The target is a ferredoxin from Sporocytophaga.

Target sequence: MVNQDELIEILSACSVVCKKCAAACLMENNFEKYSICARLNLDCAGITNITGELSVRGSAVLYKQLEVCIEICRLCAEECENHPEIPLCKSCAEICYRCQRDCESYNHQHSI

Starting nanobody (VHH), numbered sequentially along the chain: QVQLVESGGGLVQAGDSLRLSCAASGRTFDLKNMAWFRQAPGKEREFVAAIRLKTGFTYYADSVRGRFTISKDNAKNTVNLRMNSLKSEDTAIYYCAAADEKPYGSIYDEDGYDYWGQGTQVTVSS

Predicted complex (target, then binder):
């Protein structure tokens, strides 16, 4: 079971790691190889951040947003796994999969 | 078809270490993921650890992170689970699982794995 504080913590941690991973991807001198990873990490960073804000204030749209958050965390983690040469991508894949699972658990607990 | 055979289970005391091995045979070239699951008496089977065979990325359940290590031995088509600091709550049948295609979002779910071993018993006495 995942409570609100635990959810907010993983969302915040995931957002920070995704920002760092995006920066690492953008610093590589190979735009074609890393552009998708950078974009997914930026999307995930933004979406996890807003999801945390909606959770804190009990937004009416939180559970719809959690569905989006679950999807982007999965996509980001899967893309990070394609880049083992970037050490941050391993950490990012791990945190994004954990964030996905916690969001799924939280959403299931409050689903009607 | 792929066959998985677990070994290394046994009876140990709390605080001990144990190493499980899973040997894969058959049509193993297409395997992408291998994992360990466990089932305690009266409980549902739960995820323990997984490894992406191509990249070596590893993933762990929260309950075992820091204590267990999954690794692969490419020369023997073998995946190992080194279990340190064992607790009585680690008592379970441990199953090796494998998938030849990675389902999105299912590394933790048993439904994402196509092949299963027979299991090996680990018992941790307190």
């Amino acid at each position: 079971m995942v409570n609100q504080d635990e959810l907010i913590e993983i969302l915040s941690a995931c957002s920070v790691v995704c920002k760092k991973c995006a920066a690492a991807c953008l610093m590589e001198n190979n735009f074609e190889k890393y552009s998708i990873c950078a974009r997914l990490n930026l999307d995930c960073a933004g979406i996890t951040n807003i999801t945390g804000e909606l959770s804190v204030r009990g937004s009416a749209v939180l559970y719809k947003q959690l569905e989006v958050c679950i999807e982007i965390c999965r996509l980001c983690a899967e893309e990070c796994e394609n880049h083992p040469e970037i050490p941050l991508c391993k950490s990012c894949a791990e945190i994004c999969y954990r964030c996905q699972r916690d969001c799924e658990s939280y959403n299931h607990q409050h689903s009607i | 078809q792929v066959q998985l055979v677990e070994s290394g289970g046994g009876l140990v005391q709390a605080g001990d270490s144990l190493r499980l091995s899973c040997a894969a045979s058959g049509r193993t070239f297409d395997l992408k993921n291998m994992a360990w699951f466990r089932q305690a008496p009266g409980k549902e089977r739960e995820f323990v650890a997984a490894i992406r065979l191509k990249t070596g990325f590893t993933y762990y359940a929260d309950s075992v992170r820091g204590r267990f290590t999954i690794s692969k031995d490419n020369a023997k088509n073998t995946v190992n689970l080194r279990m340190n600091s064992l607790k009585s709550e680690d008592t379970a049948i441990y199953y090796c699982a494998a998938a030849d295609e990675k389902p999105y979002g299912s590394i933790y779910d048993e439904d994402g794995y196509d092949y299963w071993g027979q299991g090996t018993q680990v018992t941790v006495s307190s």

All structures and effects below come from computed predictions of the interface, and none was measured.

## Trial 1: Y104G

Y104G, in the binder's CDR3, left predicted affinity essentially unchanged. Tyr104 had rested against target Glu78, whereas glycine only grazed target Arg74, Gln100 and Glu104. Removing a whole ring at no evident cost suggested that it contributed little here. The starting design remained the incumbent.

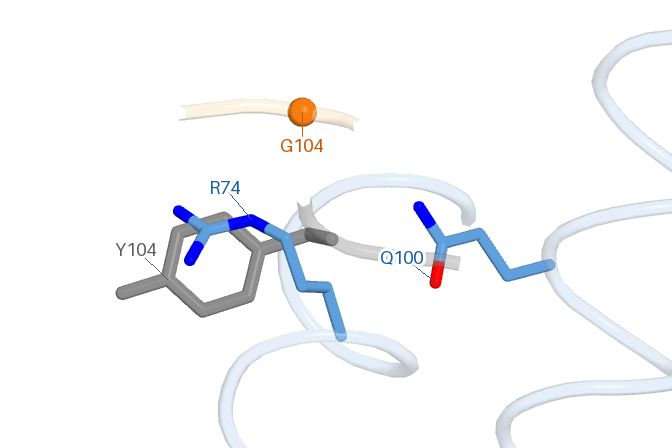
Y104G near target Arg74 and Gln100, with the old binder overlaid on the new pose, the old side chain gray, the new residue orange and the target's residues blue. These views use one predicted model apiece and draw its polar contacts as dashes; the text follows the consensus of the predictions, so the two can differ.

## Trial 2: T55G, Y104N and I107F

With T55G in CDR2 and Y104N and I107F in CDR3, the modelled interaction got much stronger. Ile107 had lacked a steady partner, but Phe107 packed against target Tyr97, plausibly a useful pairing of aromatic rings. Gly55 only brushed target Pro84, where threonine had packed, and Asn104 gave up the contact with target Glu78. Binder Phe57 also reached target Cys80. No single mutation could be credited, and all three went into the new incumbent.

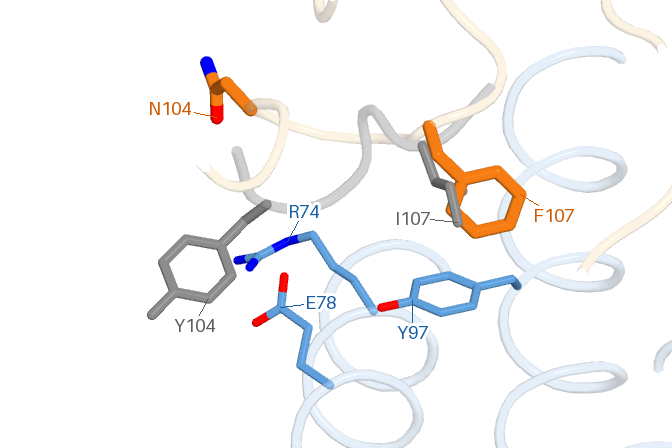
Y104N and I107F with target Arg74, Glu78 and Tyr97.

## Trial 3: R52I, G55L and F107Y

R52I, G55L and F107Y sent computed binding sharply down and were discarded. In the incumbent, CDR2's Arg52 formed a salt bridge with target Glu81 and a hydrogen bond to target Tyr97. An isoleucine side chain can do neither, making it a likely culprit. However, the variant could not be placed reliably on the target, and the added bulk at 55 or hydroxyl at 107 may also have mattered.

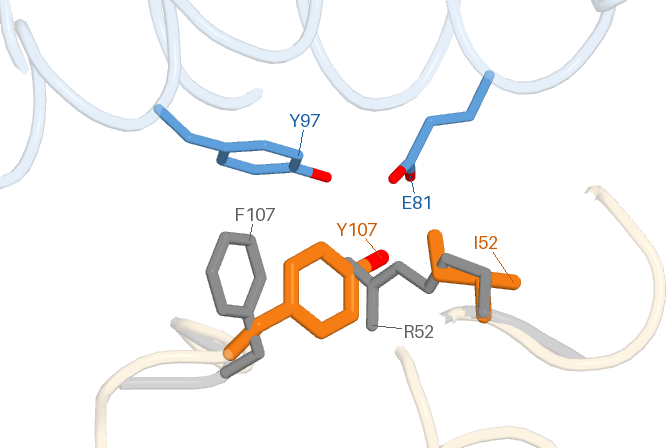
F107Y and R52I overlaid on the earlier design's pose, with target Glu81 and Tyr97.

## Trial 4: F57D and Y108F

The variant carrying F57D and Y108F was predicted to bind far more weakly, so the incumbent stayed. Binder Phe57 had lain against target Cys80, Glu81, Pro84, Lys90 and Ala93, and binder Tyr108 against target Arg101. No trustworthy pose emerged, but aspartate at 57 would presumably sacrifice that broad packing and bring a negative charge near Glu81. The effect of removing the hydroxyl at 108 could not be separated out.

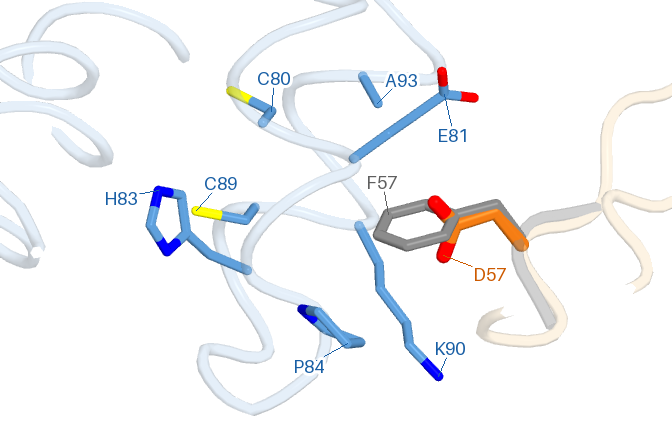
F57D overlaid on the earlier design's pose, among target Cys80, Glu81, Pro84, Lys90 and Ala93.

## Trial 5: N104S and Y108W

Predicted affinity rose with N104S and Y108W, and both were carried forward. Where Tyr108 had packed only against target Arg101, the larger tryptophan ring covered target Tyr97 and Gln100 as well. Ser104 made glancing contact with target Arg74 and Glu78, while asparagine had held no steady contact. The wider packing at 108 seemed the likelier explanation, although the mutations were not tested apart.

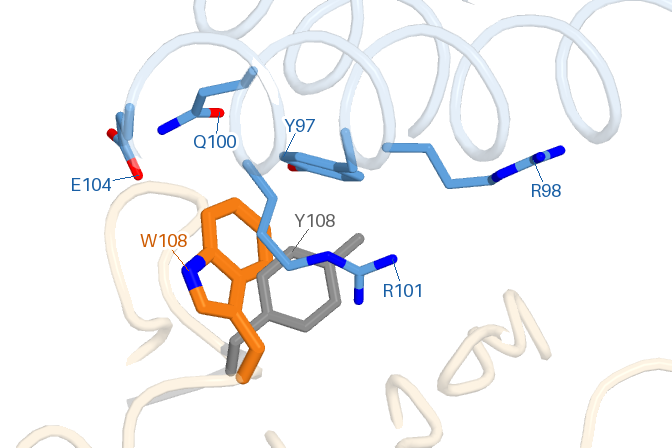
Y108W with target Tyr97, Arg98, Gln100, Arg101 and Glu104.

## Trial 6: Y59N and S104L

Y59N and S104L had a strongly negative predicted effect, and neither was kept. Tyr59, in CDR2, had hydrogen-bonded to target Glu81 while lying against target Ala93, Glu94 and Tyr97. The shorter asparagine bonded to target Arg101 instead, and binder Phe57 traded target Cys80, Pro84 and Lys90 for Glu94 and Tyr97. Leu104 found no lasting partner. The rearrangement around CDR2 probably accounted for much of the loss.

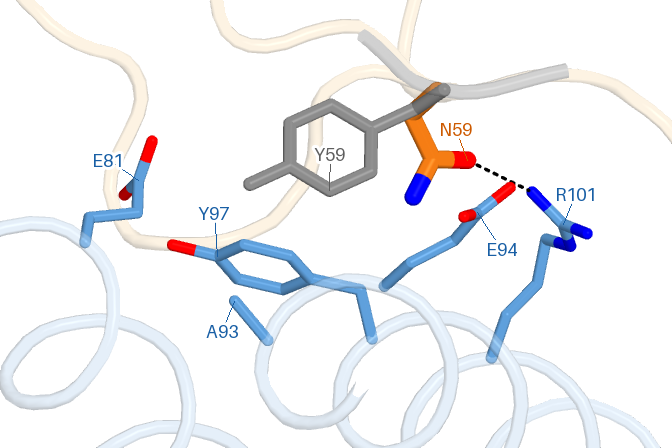
Y59N with target Glu81, Ala93, Glu94, Tyr97 and Arg101.

## Trial 7: G55H, S104V and F107N

G55H, S104V and F107N weakened the modelled interaction, leaving the incumbent in place. His55 packed against target Pro84, but Val104 made no steady contact and Asn107 scarcely reached target Tyr97. Binder Phe57 also lost target Cys80, and binder Trp108 lost target Gln100. Any benefit from histidine was apparently outweighed, perhaps by the missing ring at 107.

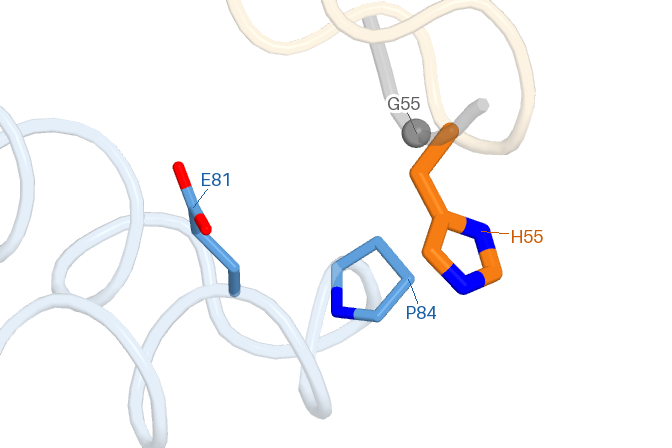
G55H beside target Glu81 and Pro84.

## Trial 8: F57L, Y59H and F107L

Combining F57L, Y59H and F107L made predicted affinity fall steeply, and the set was dropped. The original rings had covered the target from Cys80 and Pro84 across to Tyr97. The variant's placement was too uncertain to read contacts from. Leucine is still hydrophobic and histidine still aromatic, so the result hinted that size and shape mattered at one or more of these positions.

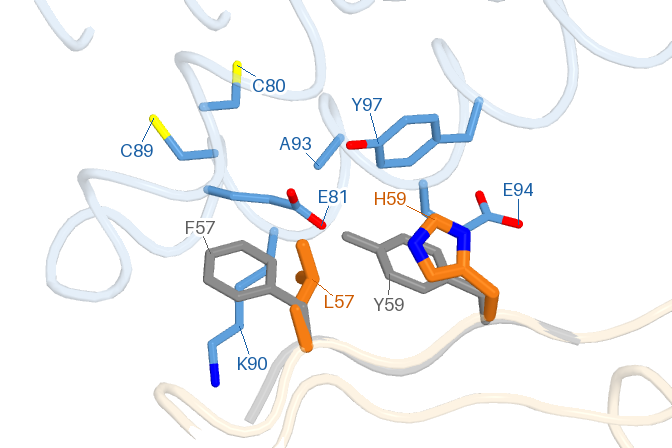
F57L and Y59H overlaid on the earlier design's pose, with target Cys80, Glu81, Lys90, Ala93, Glu94 and Tyr97.

## Trial 9: N33T and D109Y

Computed binding went up with N33T in CDR1 and D109Y in CDR3, giving a new incumbent. Neither residue at 33 had a steady target contact. Asp109 had none either, but Tyr109 hydrogen-bonded to target Glu104, an acid that should suit a long, neutral donor better than another acid. Binder Trp108 gained a hydrogen bond to the backbone of target Tyr97 and exchanged packing on target Gln100 for Arg98. The contacts pointed to D109Y without excluding an indirect contribution from N33T.

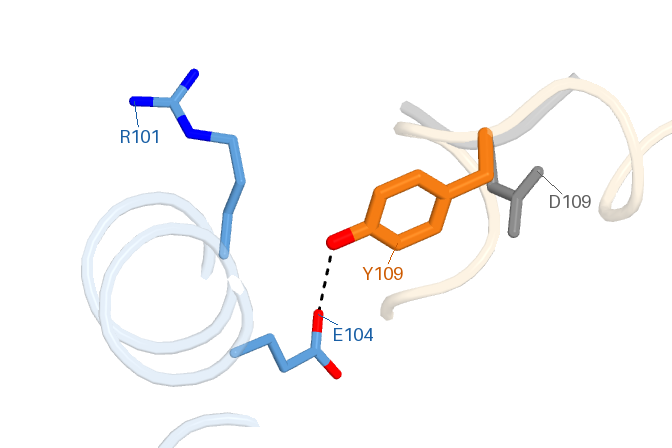
D109Y with target Arg101 and Glu104.

## Trial 10: R52E and G55S

R52E with G55S was predicted to bind much more weakly and was not retained. Gly55 had only skimmed target Pro84, whereas Arg52 had paired with target Glu81. Reversing that charge would replace attraction with repulsion, a reasonable explanation, though there was no dependable pose to check it against and serine was not tested alone.

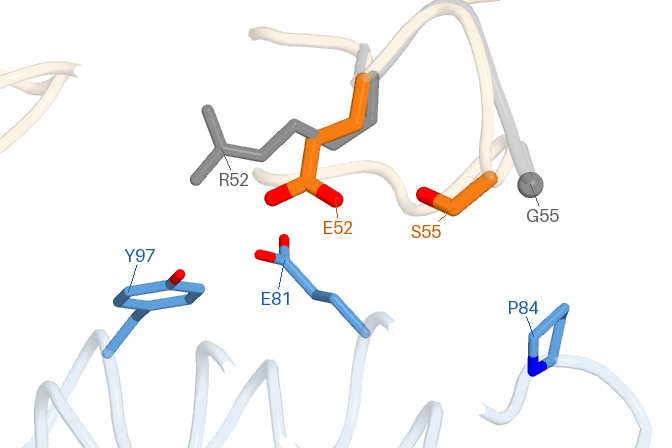
R52E and G55S overlaid on the earlier design's pose, with target Glu81, Pro84 and Tyr97.

## Trial 11: R52K

R52K alone made no appreciable difference to computed binding. Lysine preserved the salt bridge to target Glu81 and the hydrogen bond to target Tyr97, although it no longer packed against Glu81 and binder Phe57 lost target Cys80 and Ala93. A long, positively charged donor therefore seemed more important than arginine's particular shape. The incumbent kept Arg52.

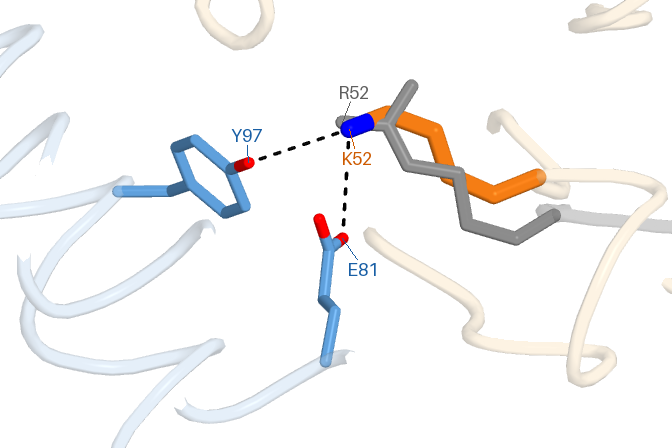
R52K with target Glu81 and Tyr97.

## Trial 12: Y59A

Y59A lowered predicted affinity and was set aside. Alanine lost the tyrosine's hydrogen bond to target Glu81 and its packing, leaving just a faint touch on target Glu94. As in trial 6, binder Phe57 left target Cys80, Pro84 and Lys90 for Glu94 and Tyr97. This single mutation suggested that Tyr59 both gripped the target and helped keep the neighbouring ring in place.

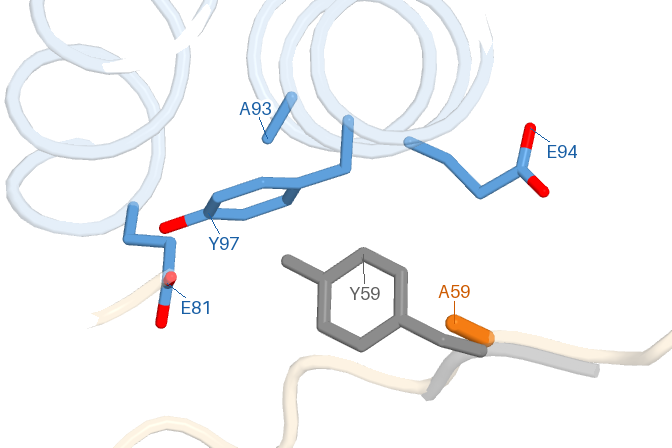
Y59A with target Glu81, Ala93, Glu94 and Tyr97.

## Trial 13: G105N and W108M

After G105N and W108M, both in CDR3, the modelled interaction was far weaker, and the incumbent stood. Methionine still met target Arg101 but lost tryptophan's packing on target Tyr97 and Arg98, and its side chain has no NH to donate to the Tyr97 backbone. Position 105 touched the target only lightly before and after, though replacing glycine could also have constrained the loop.

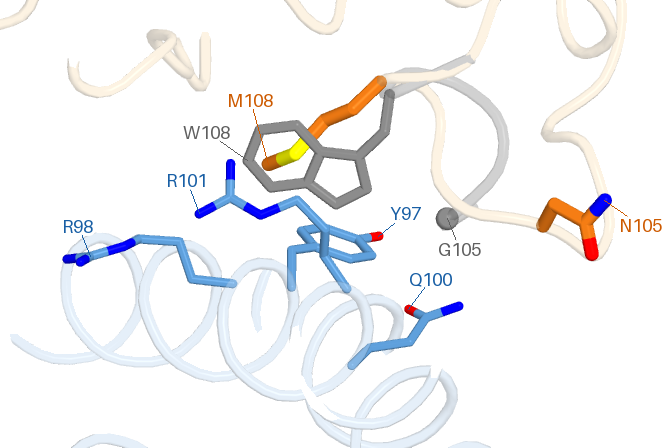
W108M and G105N with target Tyr97, Arg98, Gln100 and Arg101.

## Trial 14: T58W

The predicted effect of T58W in CDR2 was large and negative, so threonine stayed. Thr58 had made only marginal contact with target Glu94. With tryptophan, the binder shifted and the new side chain brushed target Met27. Lost contacts at 58 hardly explained the drop; possibly such a bulky residue between binder Phe57 and Tyr59 did not fit the original arrangement.

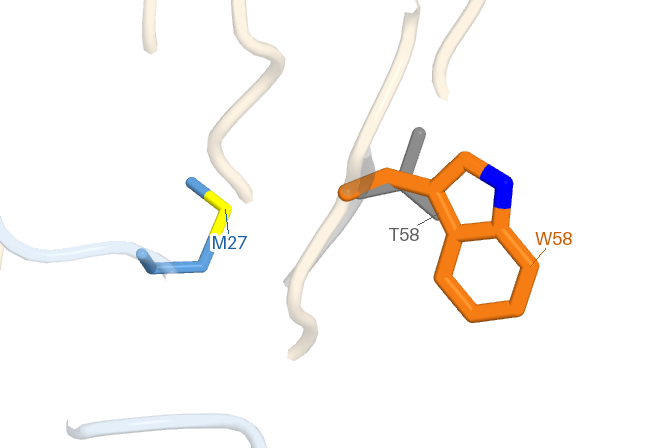
T58W near target Met27, with the old binder overlaid on the new pose.

## Trial 15: W108E

W108E drove computed binding down a long way and was rejected. Glutamate formed a salt bridge with target Arg101, but tryptophan's contacts with target Tyr97 and Arg98 disappeared. The binder also moved, its Tyr59 losing the hydrogen bond to target Glu81 and its Phe57 leaving target Cys80 and Pro84. A complementary charge was apparently a poor substitute for a ring that helped seat the whole interface.

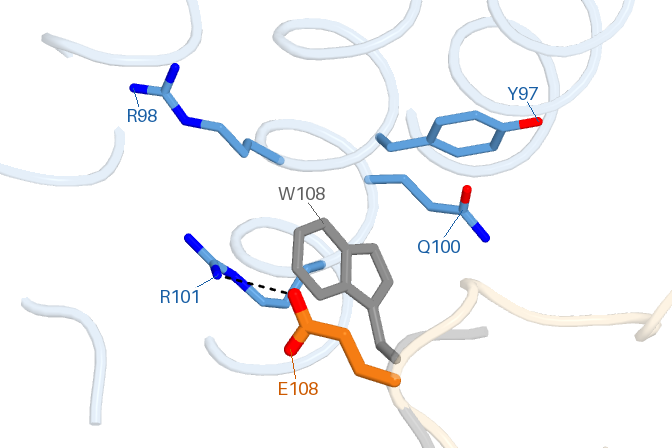
W108E with target Tyr97, Arg98, Gln100 and Arg101.

## Trial 16: R52K, Y59F and F107I

Together, R52K, Y59F and F107I caused a large fall in predicted affinity, and none was adopted. No reliable binding geometry emerged. Since R52K had been tolerated alone, suspicion fell on the other mutations or on the combination. Phe59 lacks the hydroxyl that bonded to target Glu81, and isoleucine at 107 had not engaged target Tyr97 in the starting design.

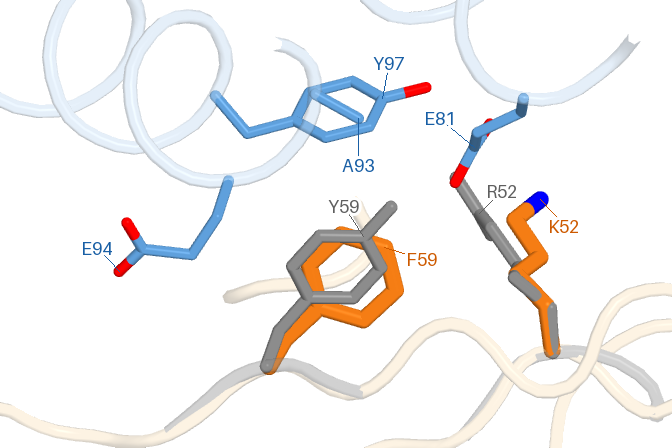
R52K and Y59F overlaid on the earlier design's pose, with target Glu81, Ala93, Glu94 and Tyr97.

## Trial 17: S104G

The S104G variant was predicted to bind more tightly and became the incumbent. By this stage, Ser104 had been hydrogen-bonding to target Glu78 and packing against it and target Tyr97. Glycine bonded to Glu78 through its backbone instead. With less packing, the contacts alone did not explain the gain, but glycine's flexibility may have let the loop sit more comfortably. Its neutral showing in trial 1 had been against tyrosine, in a different CDR3.

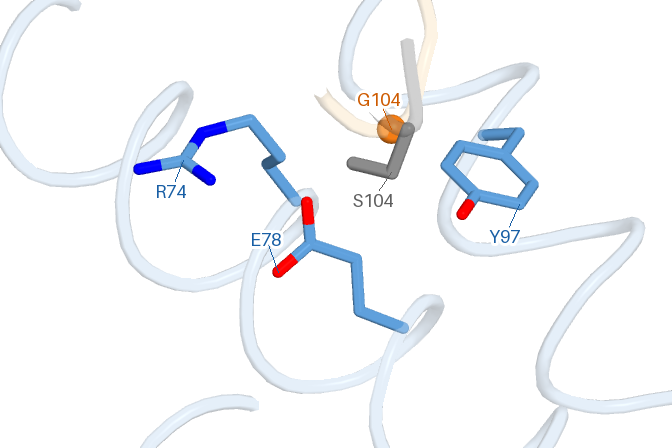
S104G with target Arg74, Glu78 and Tyr97.

## Trial 18: G104Y and Y109D

G104Y and Y109D, both returns to starting residues, made the modelled interaction much weaker and were not kept. Tyr104 packed against target Glu78 in place of the backbone hydrogen bond, and Asp109 lost the bond to target Glu104. Binder Trp108 regained target Gln100 but lost Arg98 and its bond to the Tyr97 backbone. This mirrored trial 9, suggesting that Tyr109 helped position Trp108, although each mutation's share of the loss remained unknown.

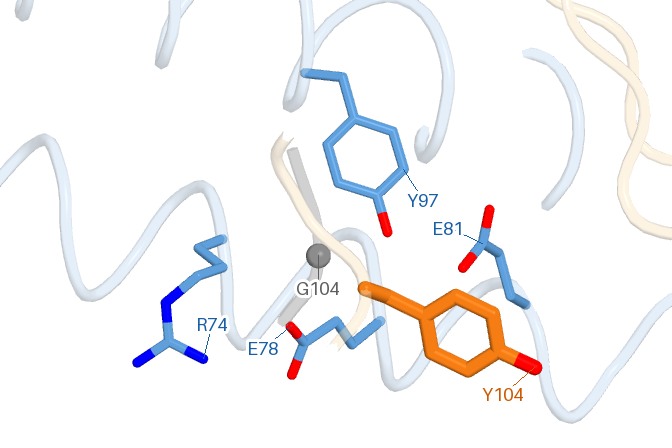
G104Y with target Arg74, Glu78, Glu81 and Tyr97.

## What the predictions favor

The best design came from trial 17. It carried N33T, T55G, Y104G, I107F, Y108W and D109Y, had a confidently modelled interface, and was predicted to bind far more tightly than the start.

Final sequence: QVQLVESGGGLVQAGDSLRLSCAASGRTFDLKTMAWFRQAPGKEREFVAAIRLKGGFTYYADSVRGRFTISKDNAKNTVNLRMNSLKSEDTAIYYCAAADEKPGGSFWYEDGYDYWGQGTQVTVSS

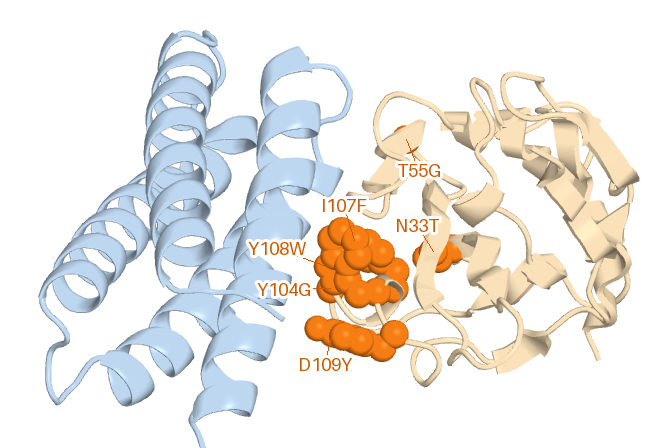
The whole final complex, with the target pale blue, the binder pale orange and the side chains that differ from the start as orange spheres.

In CDR2, the predictions favor a positive charge at 52, either arginine or lysine, to pair with target Glu81 and donate a hydrogen bond to target Tyr97. They also favor phenylalanine at 57, spread over the target's Cys80, Pro84 and Ala93 patch, and tyrosine at 59, which combines ring packing with a hydrogen bond to Glu81.

In CDR3, the preference is for aromatic residues along the target's helix: Phe107 against target Tyr97, Trp108 across target Tyr97, Arg98 and Arg101, and Tyr109 reaching target Glu104. With those in place, glycine suits position 104, where the backbone meets target Glu78. Binder framework residues Asp62 and Arg65 formed salt bridges with target Arg101 and Glu94 respectively, but were never varied, and Thr33 and Gly55 were never tested alone.

The clearest things to avoid, from single mutations, are cutting Tyr59 back to alanine, putting tryptophan at 58 and trading Trp108 for a salt bridge. Combined mutations also argue, less directly, against removing or reversing the charge at 52 and replacing the rings at 57, 107 or 109 with non-aromatic side chains.